Designing an antibody against an HxlR-type protein

The target was a bacterial HTH hxlR-type domain-containing protein: MSTRSAKAGPNPYKDGINAAIDLFHRRWTMRILWELRSGPVNFRALQTACAEVSSSVLNVRLAELREARLVEHASGEGYSLTRWGQELLAAMEPLVLWAGRWQKSQRKP

The starting binder was an antibody Fv, with its heavy chain (HC) and light chain (LC) each numbered sequentially: VH: QVQLQQWGAGLLKPSETLSLTCAVYGGSLRGYGWSWIRQPPGKGLEWIGEILNLLITNYNPSLKSRVTMSVDTSKNQFSLKVSSVTAADTAVYFCARYDLRILALDVWGKGTTVTVSS VL: QSVLTQPPSASGTPGQRVSISCSGSSSDFAYSYVWWYQQLPGTAPKLLIFLNDQRPSGVPDRFSGSKSGTSASLAISGLRSEDEADYYCAAAMPRLNVIVFGTGTKVTVL

Co-folded model of the target and the binder:
Amino acid sequence: MSTRSAKAGPNPYKDGINAAIDLFHRRWTMRILWELRSGPVNFRALQTACAEVSSSVLNVRLAELREARLVEHASGEGYSLTRWGQELLAAMEPLVLWAGRWQKSQRKP
Amino acid sequence: QVQLQQWGAGLLKPSETLSLTCAVYGGSLRGYGWSWIRQPPGKGLEWIGEILNLLITNYNPSLKSRVTMSVDTSKNQFSLKVSSVTAADTAVYFCARYDLRILALDVWGKGTTVTVSS
Amino acid sequence: QSVLTQPPSASGTPGQRVSISCSGSSSDFAYSYVWWYQQLPGTAPKLLIFLNDQRPSGVPDRFSGSKSGTSASLAISGLRSEDEADYYCAAAMPRLNVIVFGTGTKVTVL
């Protein structure tokens, strides 16, 4: 039985979800977003909140998040969520809850 | 079909605290944003603040020091308090839902007229 | 400080096309979706357009929207007397974490 073939061309929904996956699968990305939920946090405070992540790793993650316009930096205030970052946290909550329940159900005694 | 019903005291004296409540029928508070907006007589719309997904609160910076929003999940309601009111707080106040799927305030309450005596 | 500027008024005769601009004072608006409201006297605003150019169910296709950079527009084709109302653009500003309404436009049908 032949598989159905789709016409070539960009799918804007596919591109969006792929870009999100590329960000979220990296360690610390979601943790950083979570730690910024209550307002600006400076680099050192973020480092501490993220289990003393290395400066090199934290810098890369923050650069990726700023490039995606999910995080911004304001001189004198530190890093904070943009509205897009805030909406992302809100949109992710059902997935986070589902993933926790799913993972718990997969554990062996 | 989601509907918003709002109420609260409509006549206040200066320095009192404005308190309004919005009840949500036909839907959950979780998964949405919940805003208050006001409109002084003959003027435009001014956003007051919101609670996003029961998680993040944002306020209009011009009002932030006087505004508190809260949620009662057991009653499916959210509320607004504005302290130390003056005549400048006289307006029609609306509650509204922010839908993350369309990125807009899509469902509005009918409005509550609040008058602060001079 | 973000302001969405609209003309204070616009007018047309029945059957004409009326356009209402919405201009952002800040580059923050370039990274937002715009949405639009119709407000009849004494009523709550009604959503006309979301995501720049999408119509909610029940809104006639003679209402259309567009956005490019910090400039957005609402167009009303086939103008009818019932379109006489106030119109507001709105957006959530990503860096400021606020929702901003436009200054408003009164549409008059001549």

All structures and outcomes here come from computational predictions of the binding interface, not from measurements.

The first step combined HC L55K, HC L100I, HC L103F and LC A92L. On the target, HC L55 had touched W34 and L89, HC L100 had met E87 and A90, HC L103 had rested on W84, and LC A92 on R83. Engineered into the starting design, which served as the baseline, these changes were predicted to loosen binding greatly. No reliable pose emerged to show which was responsible, and they were dropped.

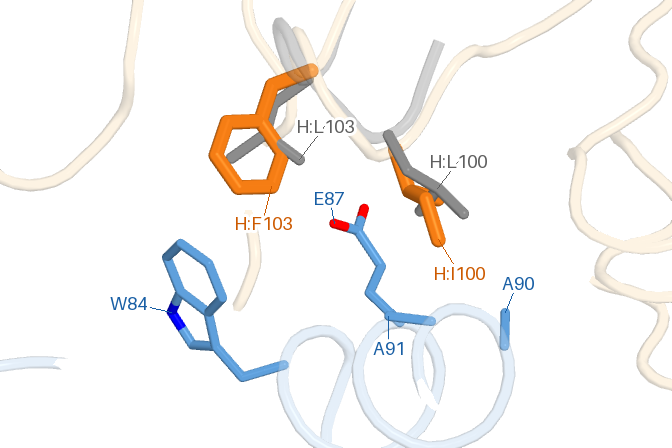
HC L100I and L103F near target W84, E87 and A90, with old side chains gray, new ones orange and target residues blue. The close-ups each come from a single predicted structure, whose polar contacts are dashed; the description keeps to bonds found in a majority of the models.

Next, HC I56S shrank a side chain that lay against target Q86. Following this change, the binder was expected to bind far less tightly. It had no dependable placement on the target, perhaps because this version of the interface relied on isoleucine's packing.

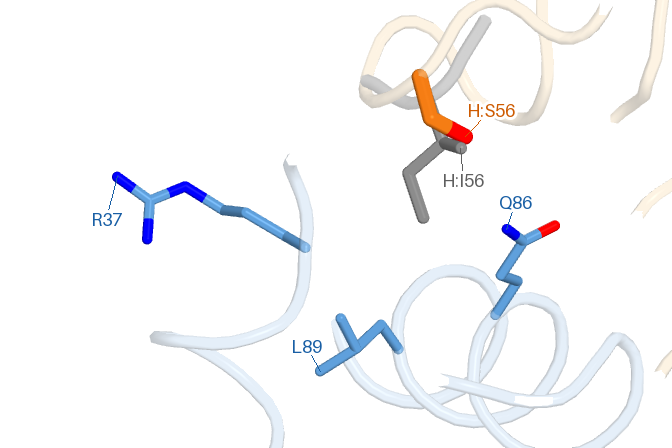
HC I56S, laid onto the baseline's pose, near target R37, Q86 and L89.

HC E50Y replaced a glutamate that formed a salt bridge with target R83. The computed result was a large regression from the baseline. The complex could not be modelled with confidence, but a bulky, neutral tyrosine would probably be a poor substitute for that charge pairing.

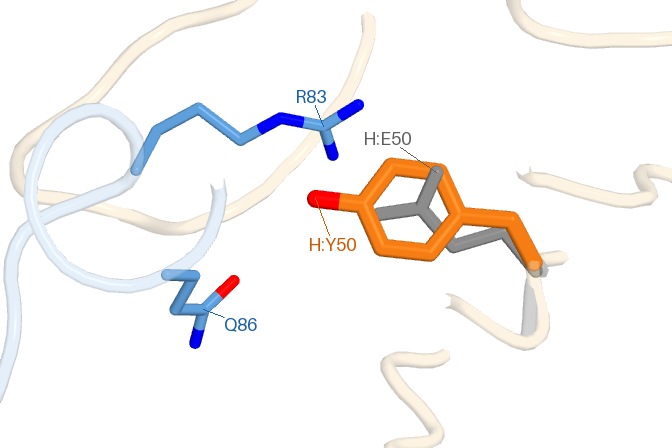
HC E50Y, laid onto the baseline's pose, near target R83 and Q86.

LC N97L removed an asparagine that hydrogen-bonded to the target backbone at L81 and R83. Built into the baseline, it tightened predicted binding and was carried forward. The leucine settled against target T82 and R83, suggesting that nonpolar packing was worth more here than hydrogen bonds that must compete with water.

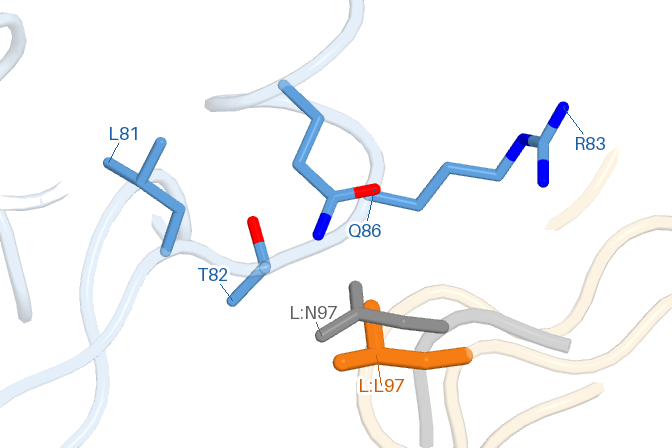
LC N97L beside target L81, T82 and R83.

LC P94S changed a proline that touched target W84 and shared a backbone hydrogen bond with R83. With this change, the binder was expected to hold less tightly, so proline stayed. Serine kept those contacts and added hydrogen bonds to target T82 and the backbone of R83 and W84, while HC L55 lost target W34. That loss, or a floppier loop, may have outweighed the gains.

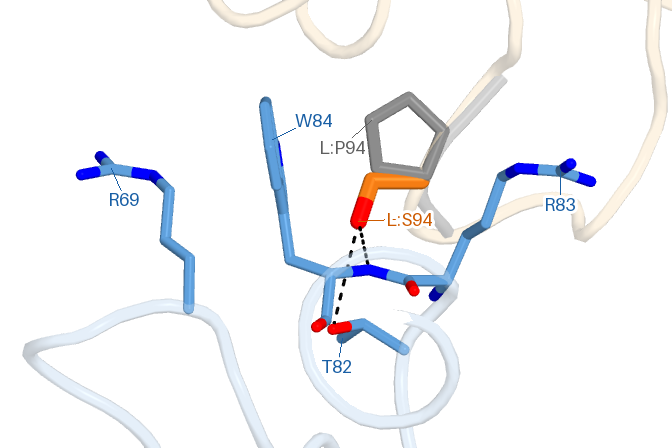
LC P94S beside target T82, R83 and W84.

The next step made HC N58F, HC L100F, LC R95E and LC L97R. In that order, the old residues had hydrogen-bonded to target Q86, touched E87 and A90, paired with E72, and leaned on T82 and R83. The prediction was a steep regression from the baseline, with no trustworthy pose. Putting a glutamate opposite target E72 plausibly caused repulsion, though no change was tested alone.

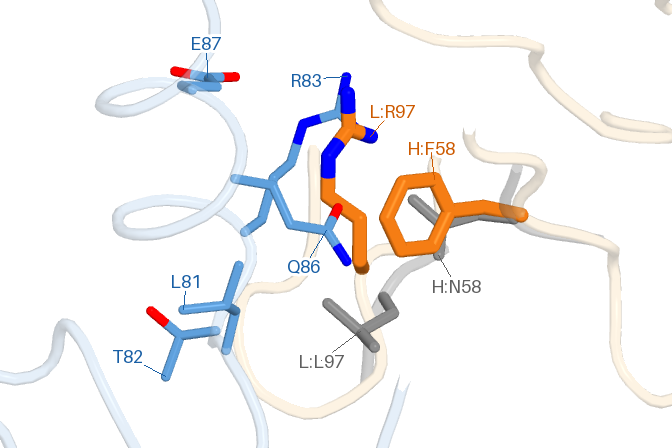
LC L97R and HC N58F, laid onto the baseline's pose, near target T82, R83 and Q86.

HC R30Y, L52D and L100N followed. HC R30 had made a salt bridge with target E93, while HC L52 had touched target Q86 and HC L100 had met E87 and A90. Introduced into the baseline, the trio was predicted to weaken binding sharply. The pose was uncertain, but removing a positive charge and adding a negative one may have suited this acidic helix poorly.

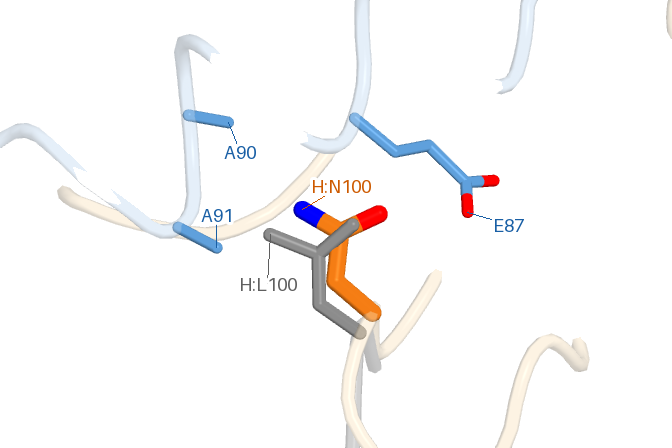
HC L100N, laid onto the baseline's pose, near target E87, A90 and A91.

HC L103W then came with LC Y31D, Y33P and L97P. HC L103 and LC Y33 had rested on target W84, LC Y31 had engaged target R69 and made a backbone hydrogen bond with W84, and LC L97 had covered target T82 and R83. After these changes, the binder was expected to bind less tightly. HC W103 stayed on target W84 and hydrogen-bonded to E87, and LC D31 formed a salt bridge with target R69. However, LC P33 made no lasting contact and LC P97 reached only target R83, so lost packing may have outweighed the new polar bonds.

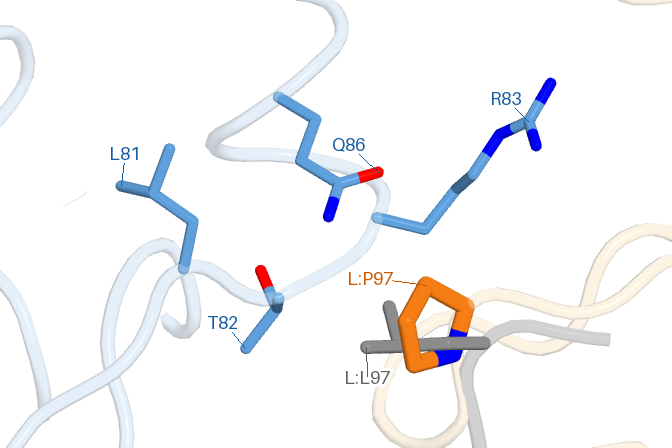
LC L97P beside target L81, T82 and R83.

Another step revisited HC I56S and LC P94S, now with LC S32E. HC I56 had touched target Q86, LC P94 had held target R83 and W84, and LC S32 had no stable partner. The combination was a predicted improvement and became the baseline. LC E32 hydrogen-bonded to target W84, HC S56 still met target Q86, and LC S94 packed and hydrogen-bonded along target R83 and W84.

Elsewhere, HC Y98 gained a hydrogen bond to target R83 and LC D28 a salt bridge with target R69. On the other hand, LC R95 came close to that same positive R69, HC L55 left target W34, and LC Y31 lost its bond with target W84. Since each serine had fared poorly alone, the benefit probably came from the glutamate or from the changes acting together.

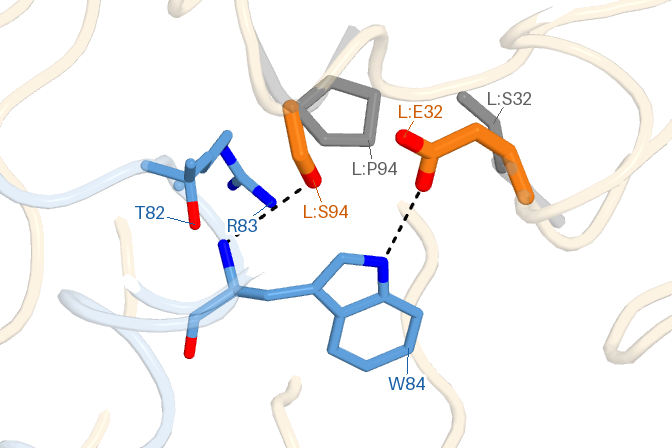
LC P94S and S32E beside target T82, R83 and W84.

HC R30N, HC E50Q, HC L52T and LC R95N came next. The charged residues had formed salt bridges with target E93, R83 and E72 respectively, and the leucine had lain across Q86 and E87. Engineered into the baseline, the set loosened predicted binding severely and left no convincing pose. Neutral amides likely could not stand in for the charge pairs.

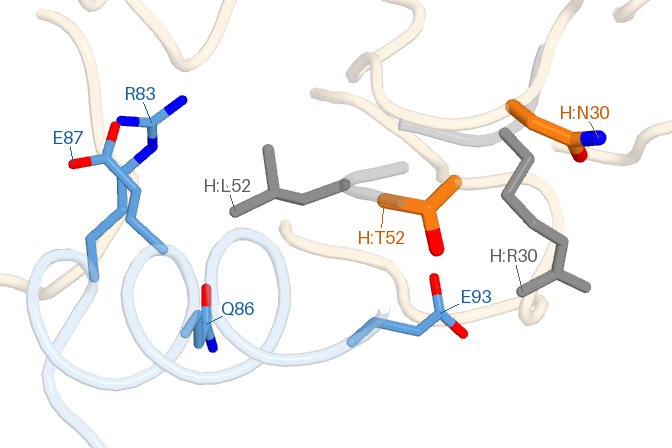
HC L52T and R30N, laid onto the baseline's pose, near target Q86, E87 and E93.

HC L100F was then joined by LC Y31R and Y33R. The leucine had touched target E87 and A90, and the tyrosines had engaged R69 and W84 respectively. Following these changes, the binder was expected to grip less tightly. HC F100 kept the leucine's partners, but LC R31 sat against the like charge of target R69, LC R33 lost target W84, and HC L52 shifted from target Q86 and E87 to R83. Repulsion and lost aromatic packing were plausible causes, despite a new salt bridge from LC E32 to target R69.

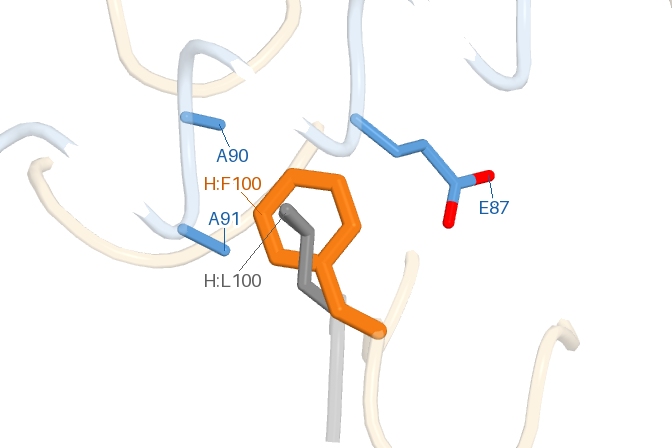
HC L100F beside target E87, A90 and A91.

The following step made HC S56I, HC T57I, LC Y31D and LC L96R. HC S56 had touched target Q86 and LC Y31 had engaged target R69, while the other two had no consistent contact. The modelled outcome was a large regression from the baseline. Without a reliable pose, the contacts offered no explanation.

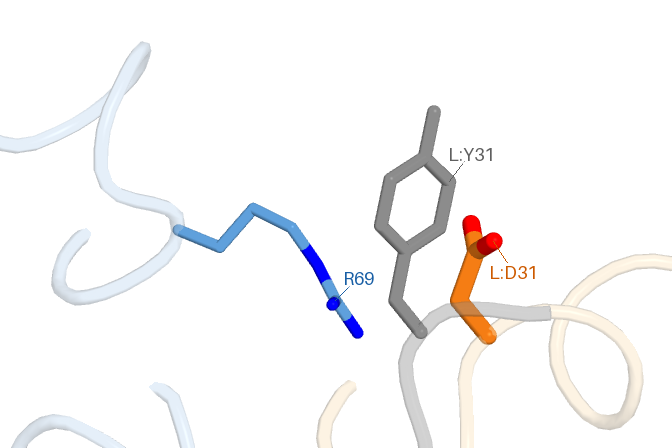
LC Y31D near target R69.

HC S56I, LC E32S and LC L97N then restored starting residues, alongside LC L96Q. The outgoing serine had met target Q86, the glutamate had bonded to W84, and LC L97 had covered target T82 and R83, while LC L96 had no regular partner. Placed in the baseline, these changes were predicted to loosen binding. LC N97 hydrogen-bonded to target Q86 and the L81 backbone, and HC I56 still touched Q86, but LC S32 and Q96 made no lasting contact. The links from HC Y98 to target R83 and LC D28 to target R69 also vanished, so the step seemed to undo earlier gains.

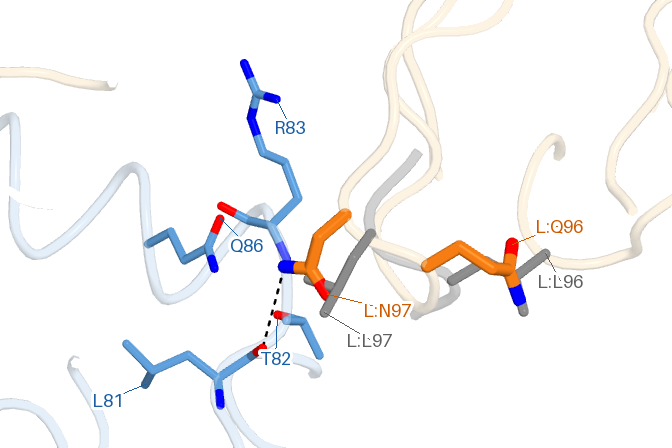
LC L97N and L96Q near target L81, T82, R83 and Q86.

LC D28R reversed the charge of an aspartate paired with target R69. Following this change, the binder was expected to bind much less tightly. No credible pose was found, and the likely reason was that an attraction had become a repulsion.

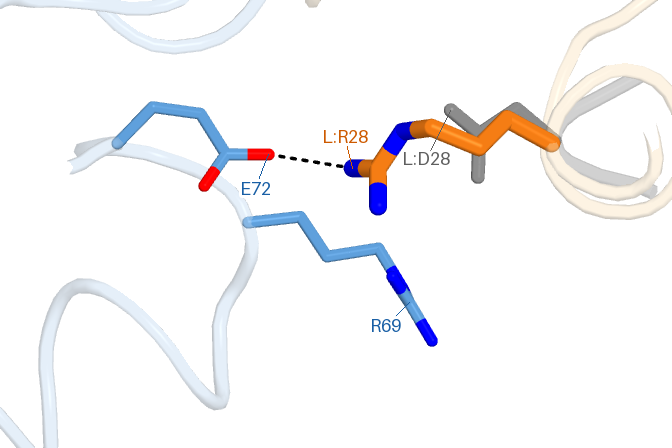
LC D28R near target R69 and E72.

HC L55Q and L103S were then combined with LC D53S and V98A. By now HC L55 rested on target R37 and HC L103 on target W84, while LC V98 only grazed target R83 and LC D53 had no stable contact. The result was a computed improvement on the baseline, and all four were kept. HC Q55 hydrogen-bonded to target E93, HC S103 just brushed target W84 and E87, and neither new LC residue made a lasting contact. LC S94 gained hydrogen bonds to target T82 and the R83 backbone, though it and LC I99 stopped packing against R83. The added polar bonds may have helped, but no single change could be credited.

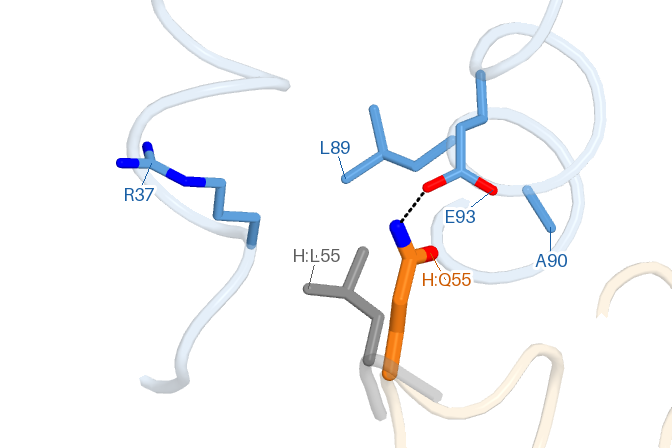
HC L55Q near target R37, L89, A90 and E93.

That design was the best overall, with a confidently modelled interface and far better predicted binding than the start. It carried HC L55Q, I56S and L103S, with LC S32E, D53S, P94S, N97L and V98A.

Its sequence was: VH: QVQLQQWGAGLLKPSETLSLTCAVYGGSLRGYGWSWIRQPPGKGLEWIGEILNLQSTNYNPSLKSRVTMSVDTSKNQFSLKVSSVTAADTAVYFCARYDLRISALDVWGKGTTVTVSS VL: QSVLTQPPSASGTPGQRVSISCSGSSSDFAYEYVWWYQQLPGTAPKLLIFLNSQRPSGVPDRFSGSKSGTSASLAISGLRSEDEADYYCAAAMSRLLAIVFGTGTKVTVL

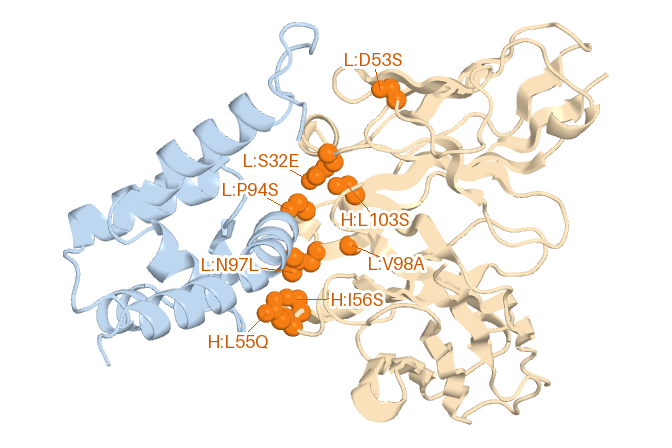
The whole final complex, with the target pale blue, the binder pale orange and side chains that differ from the start as orange spheres.

Against this target, the predictions favored complementary charges: acidic side chains at HC 50 and LC 28 for target R83 and R69, and arginines at HC 30 and LC 95 for target E93 and E72. The acids were each tested alone, whereas the arginines were changed only in groups. Leucine at LC 97, against target T82 and R83, was the only isolated gain.

The favored design also packed HC L52, Y98 and L100 around target Q86 and E87, and set the tyrosines at LC 31 and 33 against target R69 and W84. Polar side chains supplied hydrogen bonds, from HC N53 and Q55 to target E93, HC N58 to target Q86, and LC E32 to target W84. Serines at HC 56 and LC 94 were favored only in combination with other changes. The predictions argued against neutralizing or reversing the paired charges, putting more arginine beside target R69, and giving up packing simply to add hydrogen bonds.